# Design review: a nanobody against hydroxymyristoyl-ACP dehydratase

The target is hydroxymyristoyl-ACP dehydratase from Histophilus somni.

Target sequence: MQSEPVQNPIWLSETQEENVQIFRAKVPPDLCYFKGHFANFPLVPGVVELQWVKEKIDAYFGKEMQMNRIDNLKFQKFLRPNDEFELILKWEENKNRIGFQLKTEGEMCASGFVIFKNG

Starting nanobody, numbered sequentially: ELQLVESGGGLVQAGGSLTVSCAASGFAISKNNVGWSRQAPGKERELVAYIINIGLAIYEDTVKGRFTISRDNAKNTLYLQMNSLKPEDTAMYYCARLDPNFRIDYYWGQGTQVTVSG

Folding the sequences together gives this model.
């Protein structure tokens, strides 16, 4: 059966604690970014992880705040098919930024701070 | 055919400012990961600033707060505004397109030399 390309993780749950949002997810094995060149060692590309972060920030915090840059961006452990991971977003009001972490099995996959434009 | 043309380099005193630019043709910078790398004599090329296709900028720690990357999508041109320049910033600066893991796919220009004296 032909379907639309799978571009997103399977979002499993979300938890909120004050200024922290935690989204649990699973990397679907049929993620469209695994086709072709990655067939032998499928890994989620870093740019795709950042797309997921941006989409969650837009959905949860709204689009009125325009993102400008990411500070302290780091990639460490790779996400693979069927990995479960957490996306952790922390709003830091006094610095007008959102810290993000992607973790799998407690280990950091990606981290950074999204900095917003004026306003 | 794909082409990247860097310009705007020169000699500047420490503490000064300079903007380099990169005119792209053959692809849309608005739909790609694009950035600036530099290579000092005897050193490896290093990525110093890039914009991912969703419009967010990323900076190497040593240039953060001093360098600003920007793009003009209508002109298909990438810019790097460099302030508070240090002698360590002396390098050939190259415009680049990055793959989805932020590795450089192409260097198509000859680069533009930035030399910081003092």
């Amino acid at each position: 059966m032909q379907s639309e390309p799978v571009q997103n993780p399977i979002w499993l749950s979300e938890t909120q604690e004050e200024n922290v949002q935690i989204f649990r997810a699973k990397v679907p094995p049929d993620l469209c970014y695994f086709k072709g060149h990655f067939a032998n060692f499928p890994l989620v590309p870093g740019v795709v992880e950042l797309q997921w972060v941006k989409e969650k920030i837009d959905a949860y915090f709204g689009k009125e705040m325009q993102m400008n840059r990411i500070d302290n961006l780091k990639f460490q452990k790779f996400l693979r098919p069927n990995d479960e991971f957490e996306l952790i977003l922390k709003w830091e009001e006094n610095k007008n930024r959102i810290g993000f972490q992607l973790k799998t099995e407690g280990e950091m996959c990606a981290s950074g701070f999204v900095i917003f434009k004026n306003g | 055919e794909l082409q990247l043309v860097e310009s705007g380099g020169g000699l500047v005193q420490a503490g000064g400012s300079l903007t380099v630019s990169c005119a792209a043709s053959g692809f849309a910078i608005s739909k790609n990961n694009v950035g600036w790398s530099r290579q000092a004599p005897g050193k490896e090329r290093e990525l110093v600033a890039y914009i991912i296709n969703i419009g967010l900028a990323i900076y190497e720690d040593t240039v953060k707060g001093r360098f600003t990357i920007s793009r003009d999508n209508a002109k298909n041109t990438l810019y790097l505004q460099m302030n508070s320049l240090k002698p360590e910033d002396t390098a050939m600066y190259y415009c680049a397109r990055l793959d989805p893991n932020f590795r450089i796919d192409y260097y198509w220009g000859q680069g533009t030399q930035v030399t910081v004296s003092g």

All structures and binding effects described here are computed predictions, not experimental measurements.

1. The first mutant combines L56→I in CDR2, where leucine rests against target M67, N68 and I70, with P100→G in CDR3, where proline forms a backbone hydrogen bond with target V47. The pair is expected to enhance affinity and is carried forward. I56 meets target M67, R69 and I70, and G100 bonds to the backbone of both target G46 and V47, although binder K64 loses its hydrogen bond to target N72. Glycine may let the loop settle closer, but either substitution could explain the gain.

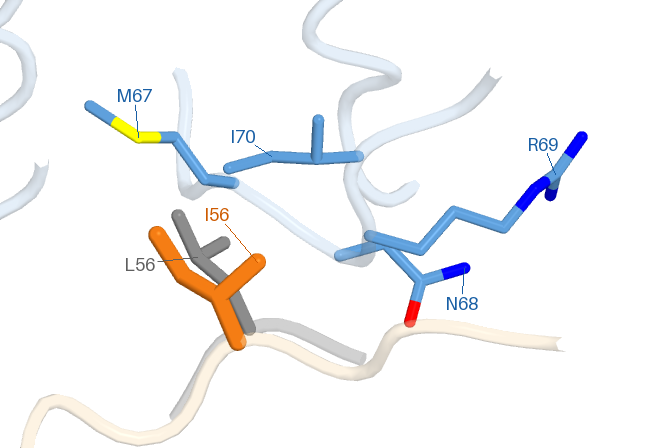
L56→I beside target M67, N68, R69 and I70, with the old side chain gray, the new one orange and the target blue. Dashes in these pictures mark polar contacts in a single prediction; some don't hold up in repeat predictions, and the text doesn't count them.

2. N53→P replaces a hydrogen-bond partner of target Q51, and F102→H alters a ring lying against target G46, V47, L50 and F75. This mutant is predicted to be severely damaging, with no reliable binding arrangement. Histidine may be too polar for that patch, or proline may distort CDR2.

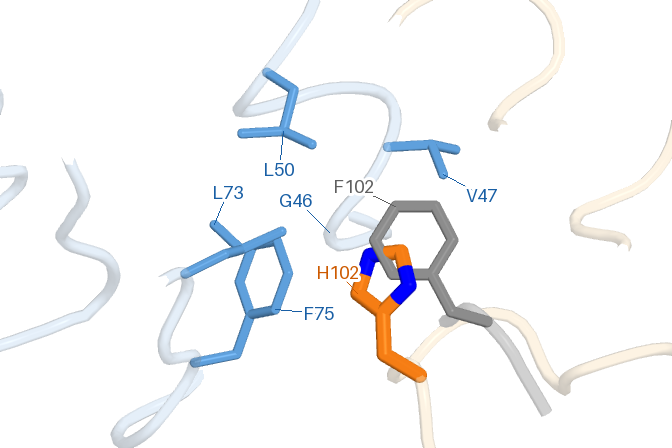
F102→H with target G46, V47, L50, L73 and F75.

3. N53→T changes the same partner of target Q51, while I58→W enlarges a residue touching target L73. Together they are expected to reduce affinity sharply. The binder cannot be placed with confidence, possibly because tryptophan is too bulky or threonine cannot reach the glutamine.

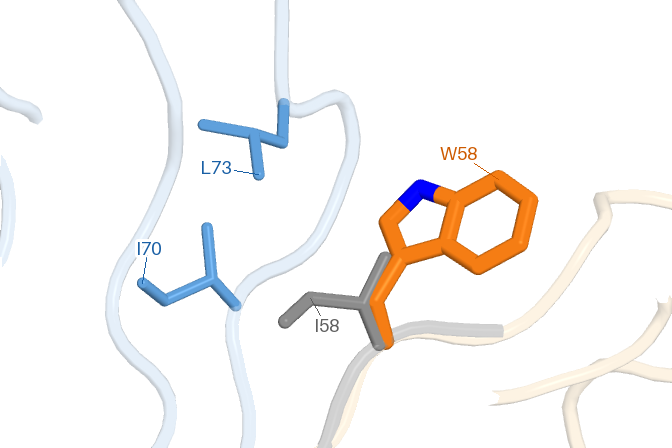
I58→W, overlaid on the earlier design's pose, with target I70 and L73.

4. I29→V in CDR1 and Y106→D in CDR3 affect residues with no lasting target contact. The combination is predicted to be advantageous and becomes the best design so far. Neither new residue engages the target steadily, so contacts do not explain the gain.

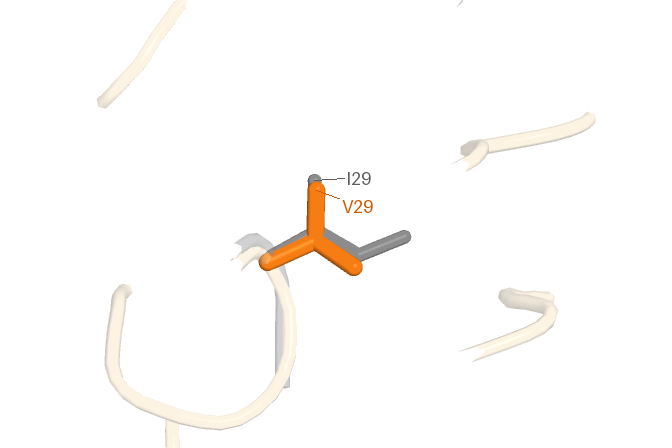
I29→V, with no target residue near enough to draw.

5. I52→D puts a charge where isoleucine meets target L50, and F102→L removes the ring covering target G46, V47, L50 and F75. The predicted effect is highly damaging, and no dependable complex emerges. Burying a carboxylate against leucine is probably costly, and the smaller residue at 102 may fill its space poorly.

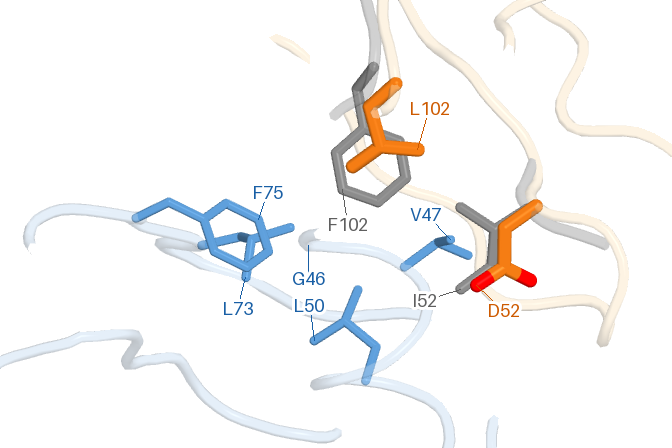
F102→L and I52→D, overlaid on the earlier design's pose, with target G46, V47, L50, L73 and F75.

6. I56→L restores leucine at a position contacting target M67, R69 and I70, while I58→V shortens the side chain on target L73. This is expected to reduce affinity. L56 trades target R69 for N68, V58 still reaches target L73, and binder I54 loses target Q51. The fit here may depend on shape as well as hydrophobicity.

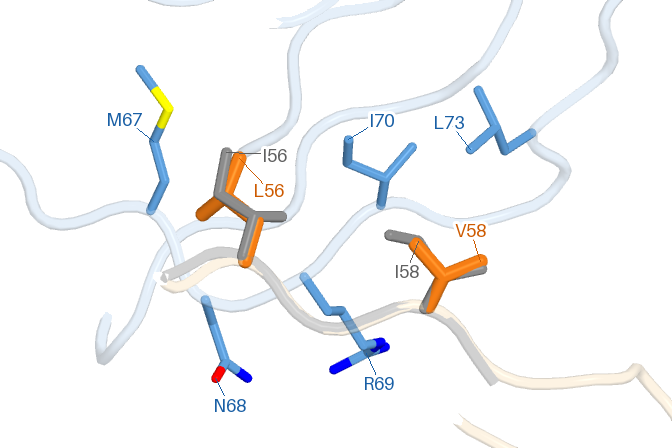
I56→L and I58→V with target M67, N68, R69, I70 and L73.

7. Y50→E replaces a residue that grazes target L73, and N101→D replaces one hydrogen-bonded to the backbone of target G46. The mutant is predicted to be very damaging, and its placement is uncertain. Aspartate cannot donate a side-chain hydrogen bond as asparagine can, and two new acids may suit this largely nonpolar surface poorly.

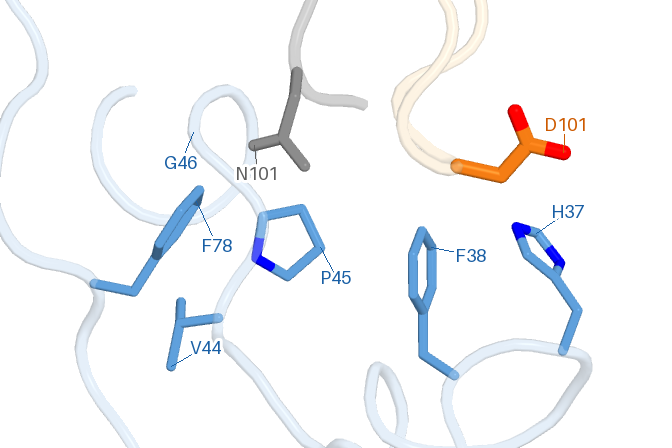
N101→D, overlaid on the earlier design's pose, with target H37, F38, V44, P45, G46 and F78.

8. I54→L reshapes a side chain lying along target Q51 and K54, and G55→D adds one where glycine only brushes target N68. The pair is expected to reduce affinity. D55 gains a salt bridge to target K117, while L54 shifts to target L50 and Q51. The bridge may not repay the loss of glycine's backbone freedom.

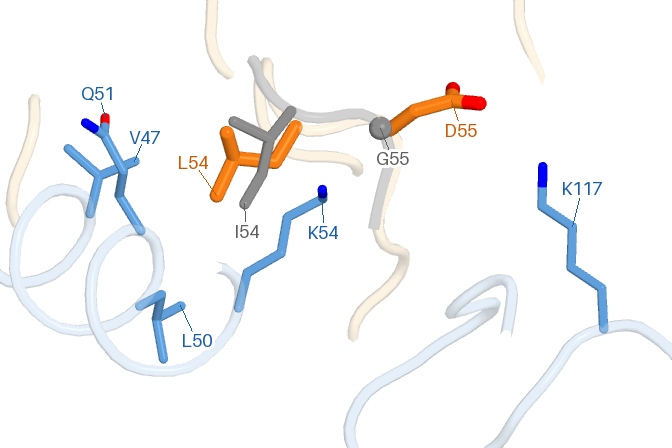
I54→L and G55→D with target V47, L50, Q51, K54 and K117.

9. N53→Y is paired with I54→L. In the best design so far, N53 only skims target V47 and Q51, and I54 contacts target Q51 and K54. The substitutions are expected to enhance affinity, and both are kept. Y53 rests on target V47 and hydrogen-bonds to target Q51, while L54 retains its predecessor's partners. Tyrosine's fuller contact is the likelier cause, though it is not tested alone.

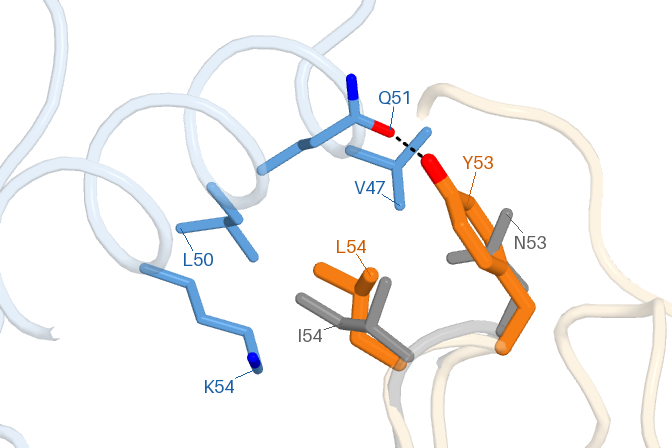
I54→L and N53→Y with target V47, L50, Q51 and K54.

10. Y53→L removes the tyrosine that engages target V47 and Q51, and Y59→F takes the hydroxyl from a ring lying on target R69. This is predicted to be strongly damaging, leaving no well-defined binding mode. Leucine's inability to hydrogen-bond through its side chain may contribute.

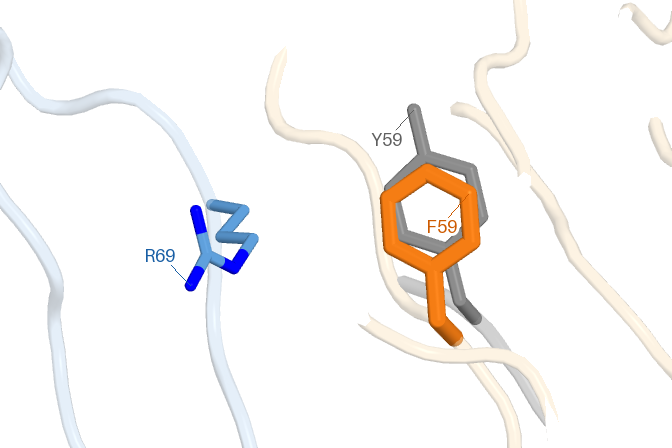
Y59→F with target R69.

11. Y53→L, at the contact with target V47 and Q51, now accompanies I56→V, at the contact with target M67, R69 and I70. The two are expected to reduce affinity greatly, and docking is again uncertain. Suspicion falls on the shared loss of Y53, although the smaller valine may also matter.

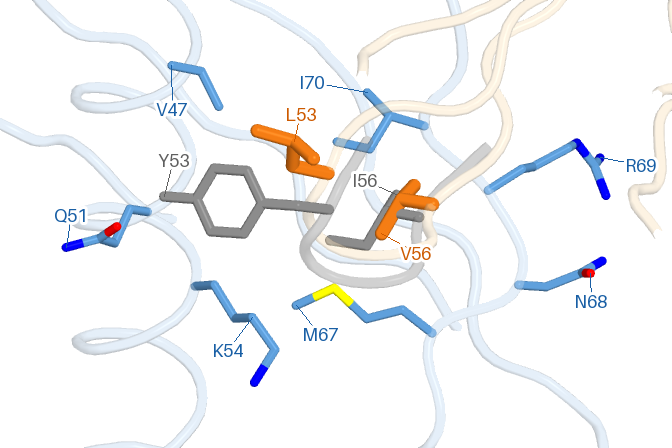
I56→V and Y53→L with target V47, Q51, K54, M67, N68, R69 and I70.

12. I58→V trims the residue on target L73, and N101→Y replaces the amide bonded to target G46. The result is predicted to be severely damaging. Y101 spreads over target F38, L43, V44, P45 and F78 and bonds to the L43 backbone, but binder I52 loses target L50 and binder L54 loses target K54. The large ring may gain its contacts by displacing CDR2.

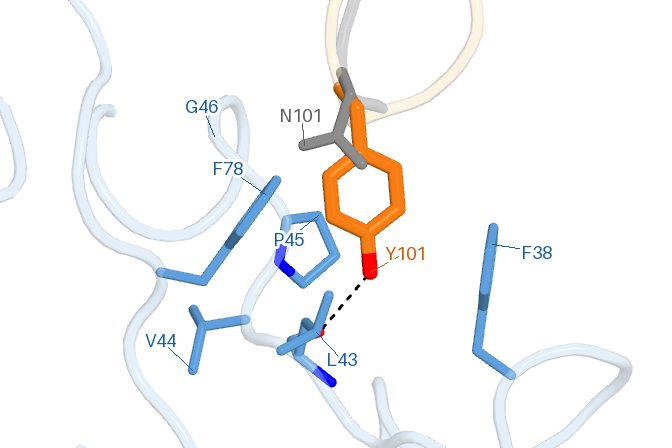
N101→Y with target F38, L43, V44, P45, G46 and F78.

13. G100→A and N101→H alter neighbors that bond to the target backbone, the first at G46 and V47 and the second at G46. They are expected to reduce affinity substantially. Both new residues touch target P45, and A100 keeps its backbone bonds, but the bond from position 101 disappears, as does a salt bridge between binder K64 and target D71. Extra packing seems a poor replacement for asparagine's hydrogen bond.

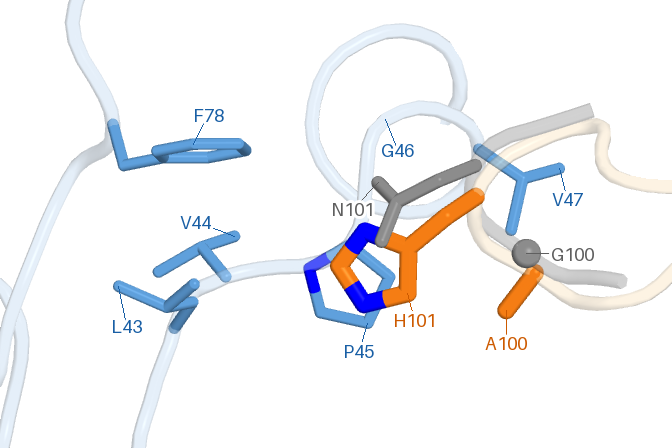
N101→H and G100→A with target L43, V44, P45, G46, V47 and F78.

14. V29→I reverts a residue without stable target contact, and N33→L changes one at the fringe of target V47. The mutant is predicted to be highly damaging, with no trustworthy bound orientation. These sparse contacts do not explain so large an effect.

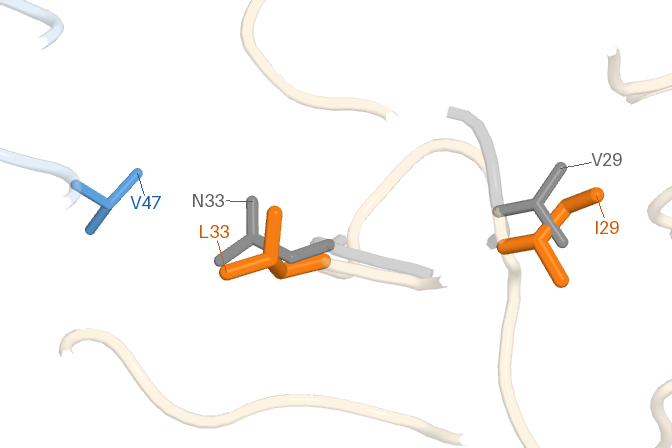
N33→L and V29→I with target V47.

15. Y53→S shrinks the residue engaging target V47 and Q51, while A57→T enlarges one whose backbone pairs with target N68 and I70. The expected effect is to reduce affinity. T57 keeps that pairing and adds a bond to the target N68 backbone, and binder L54 gains target L50. However, S53 scarcely reaches target V47 and no longer bonds to target Q51, and binder I52 loses target V47. Uncovering that valine may outweigh the gains.

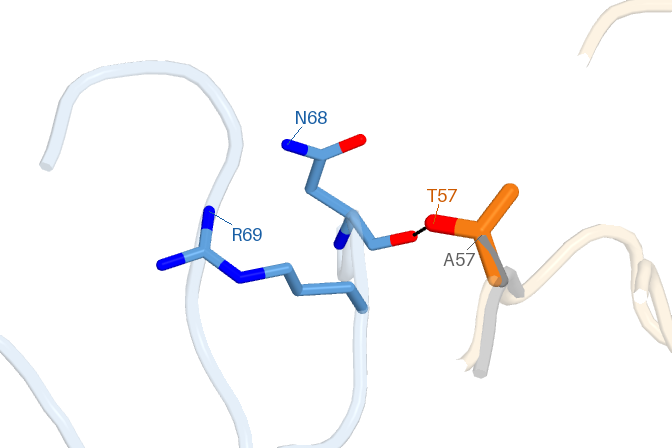
A57→T with target N68 and R69.

16. I56→A cuts back the side chain on target M67, R69 and I70, and G100→K adds a long one at the backbone link to target G46 and V47. This is predicted to be damaging. Both positions keep their partners, and K100 adds packing against target P45 and V47. Binder I52, though, loses target V47 and L50, and binder L54 exchanges target Q51 for L50, suggesting that CDR2 sits less well on the helix.

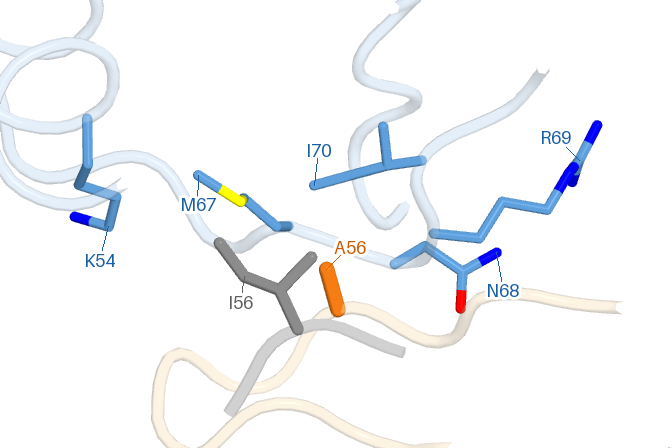
I56→A with target K54, M67, N68, R69 and I70.

17. N33→S and Y50→W change residues in marginal contact with target V47 and L73, respectively. The pair is expected to reduce affinity. S33 remains marginal, W50 finds no steady partner, and binder F102 loses target G46. These peripheral residues may help position CDR3.

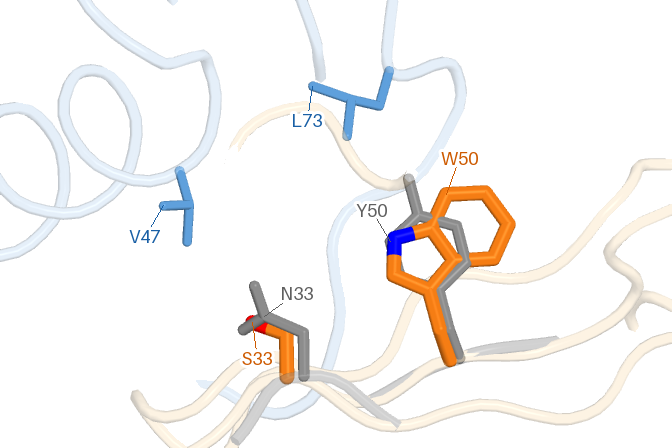
N33→S and Y50→W with target V47 and L73.

18. Y53→F removes the hydroxyl from the residue facing target V47 and Q51, and A57→L adds bulk at the backbone pairing with target N68 and I70. The predicted outcome is very damaging, and no convincing complex forms. A lost bond to target Q51 or crowding of the paired strands could be responsible.

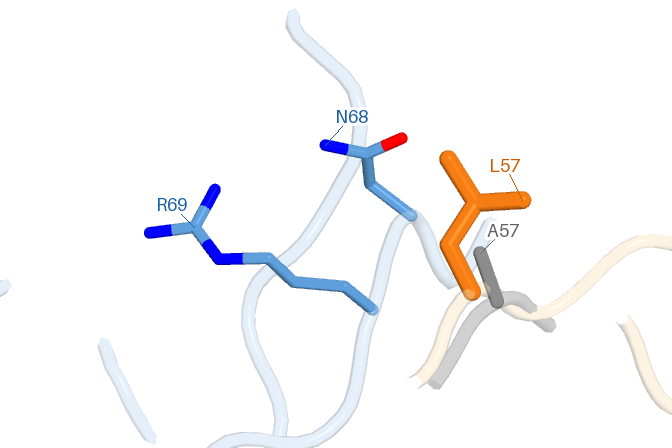
A57→L with target N68 and R69.

19. N33→M lengthens a residue lightly touching target V47, and Y53→W enlarges the ring engaging target V47 and Q51. This mutant is expected to reduce affinity sharply and has no reliable placement. Two larger side chains may crowd the same part of the helix.

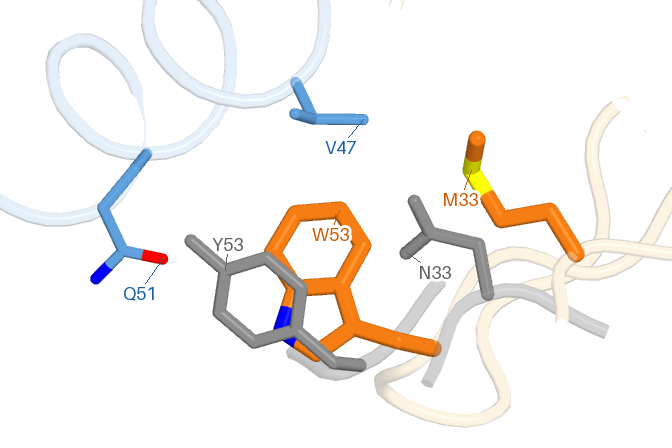
Y53→W and N33→M with target V47 and Q51.

The best design overall is mutant 9, which carries I29→V, N53→Y, I54→L, L56→I, P100→G and Y106→D. Together these are expected to enhance affinity greatly over the start, and the interface is modelled with confidence.

Final sequence: ELQLVESGGGLVQAGGSLTVSCAASGFAVSKNNVGWSRQAPGKERELVAYIIYLGIAIYEDTVKGRFTISRDNAKNTLYLQMNSLKPEDTAMYYCARLDGNFRIDDYWGQGTQVTVSG

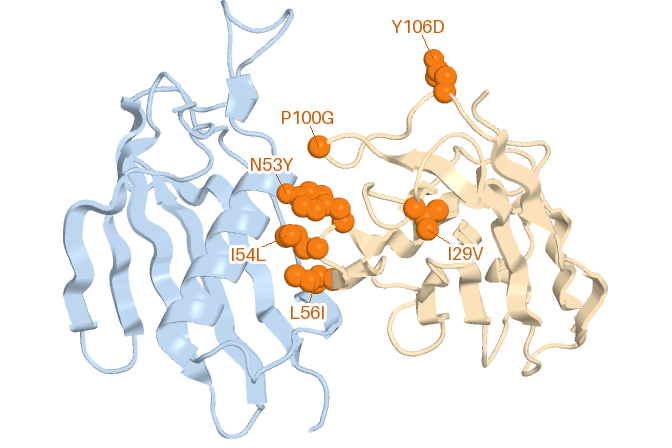
The whole final complex, with the target pale blue, the binder pale orange and side chains that differ from the start as orange spheres.

The predictions favor a binder that pairs with the target's backbone and covers the nonpolar surface beside it, although substitutions made in pairs leave each position's preference an inference. Along target M67 to L73, they favor a small A57 for backbone pairing, flanked by isoleucines at 56 and 58, with Y59 on target R69 and K64 opposite target D71. On the helix, they favor hydrophobic I52 and L54, an aromatic F102, and a tyrosine at 53 that both covers target V47 and bonds to target Q51. At target G46 and V47, they favor a compact turn of binder G100 and N101 that supplies hydrogen bonds.

The predictions argue against polar residues at binder positions 52 and 102, acids at 50, 55 and 101, added bulk at 33, 57, 58 and 101, and replacing Y53. A new salt bridge or broader packing at one position is not favored when established contacts are lost along with it.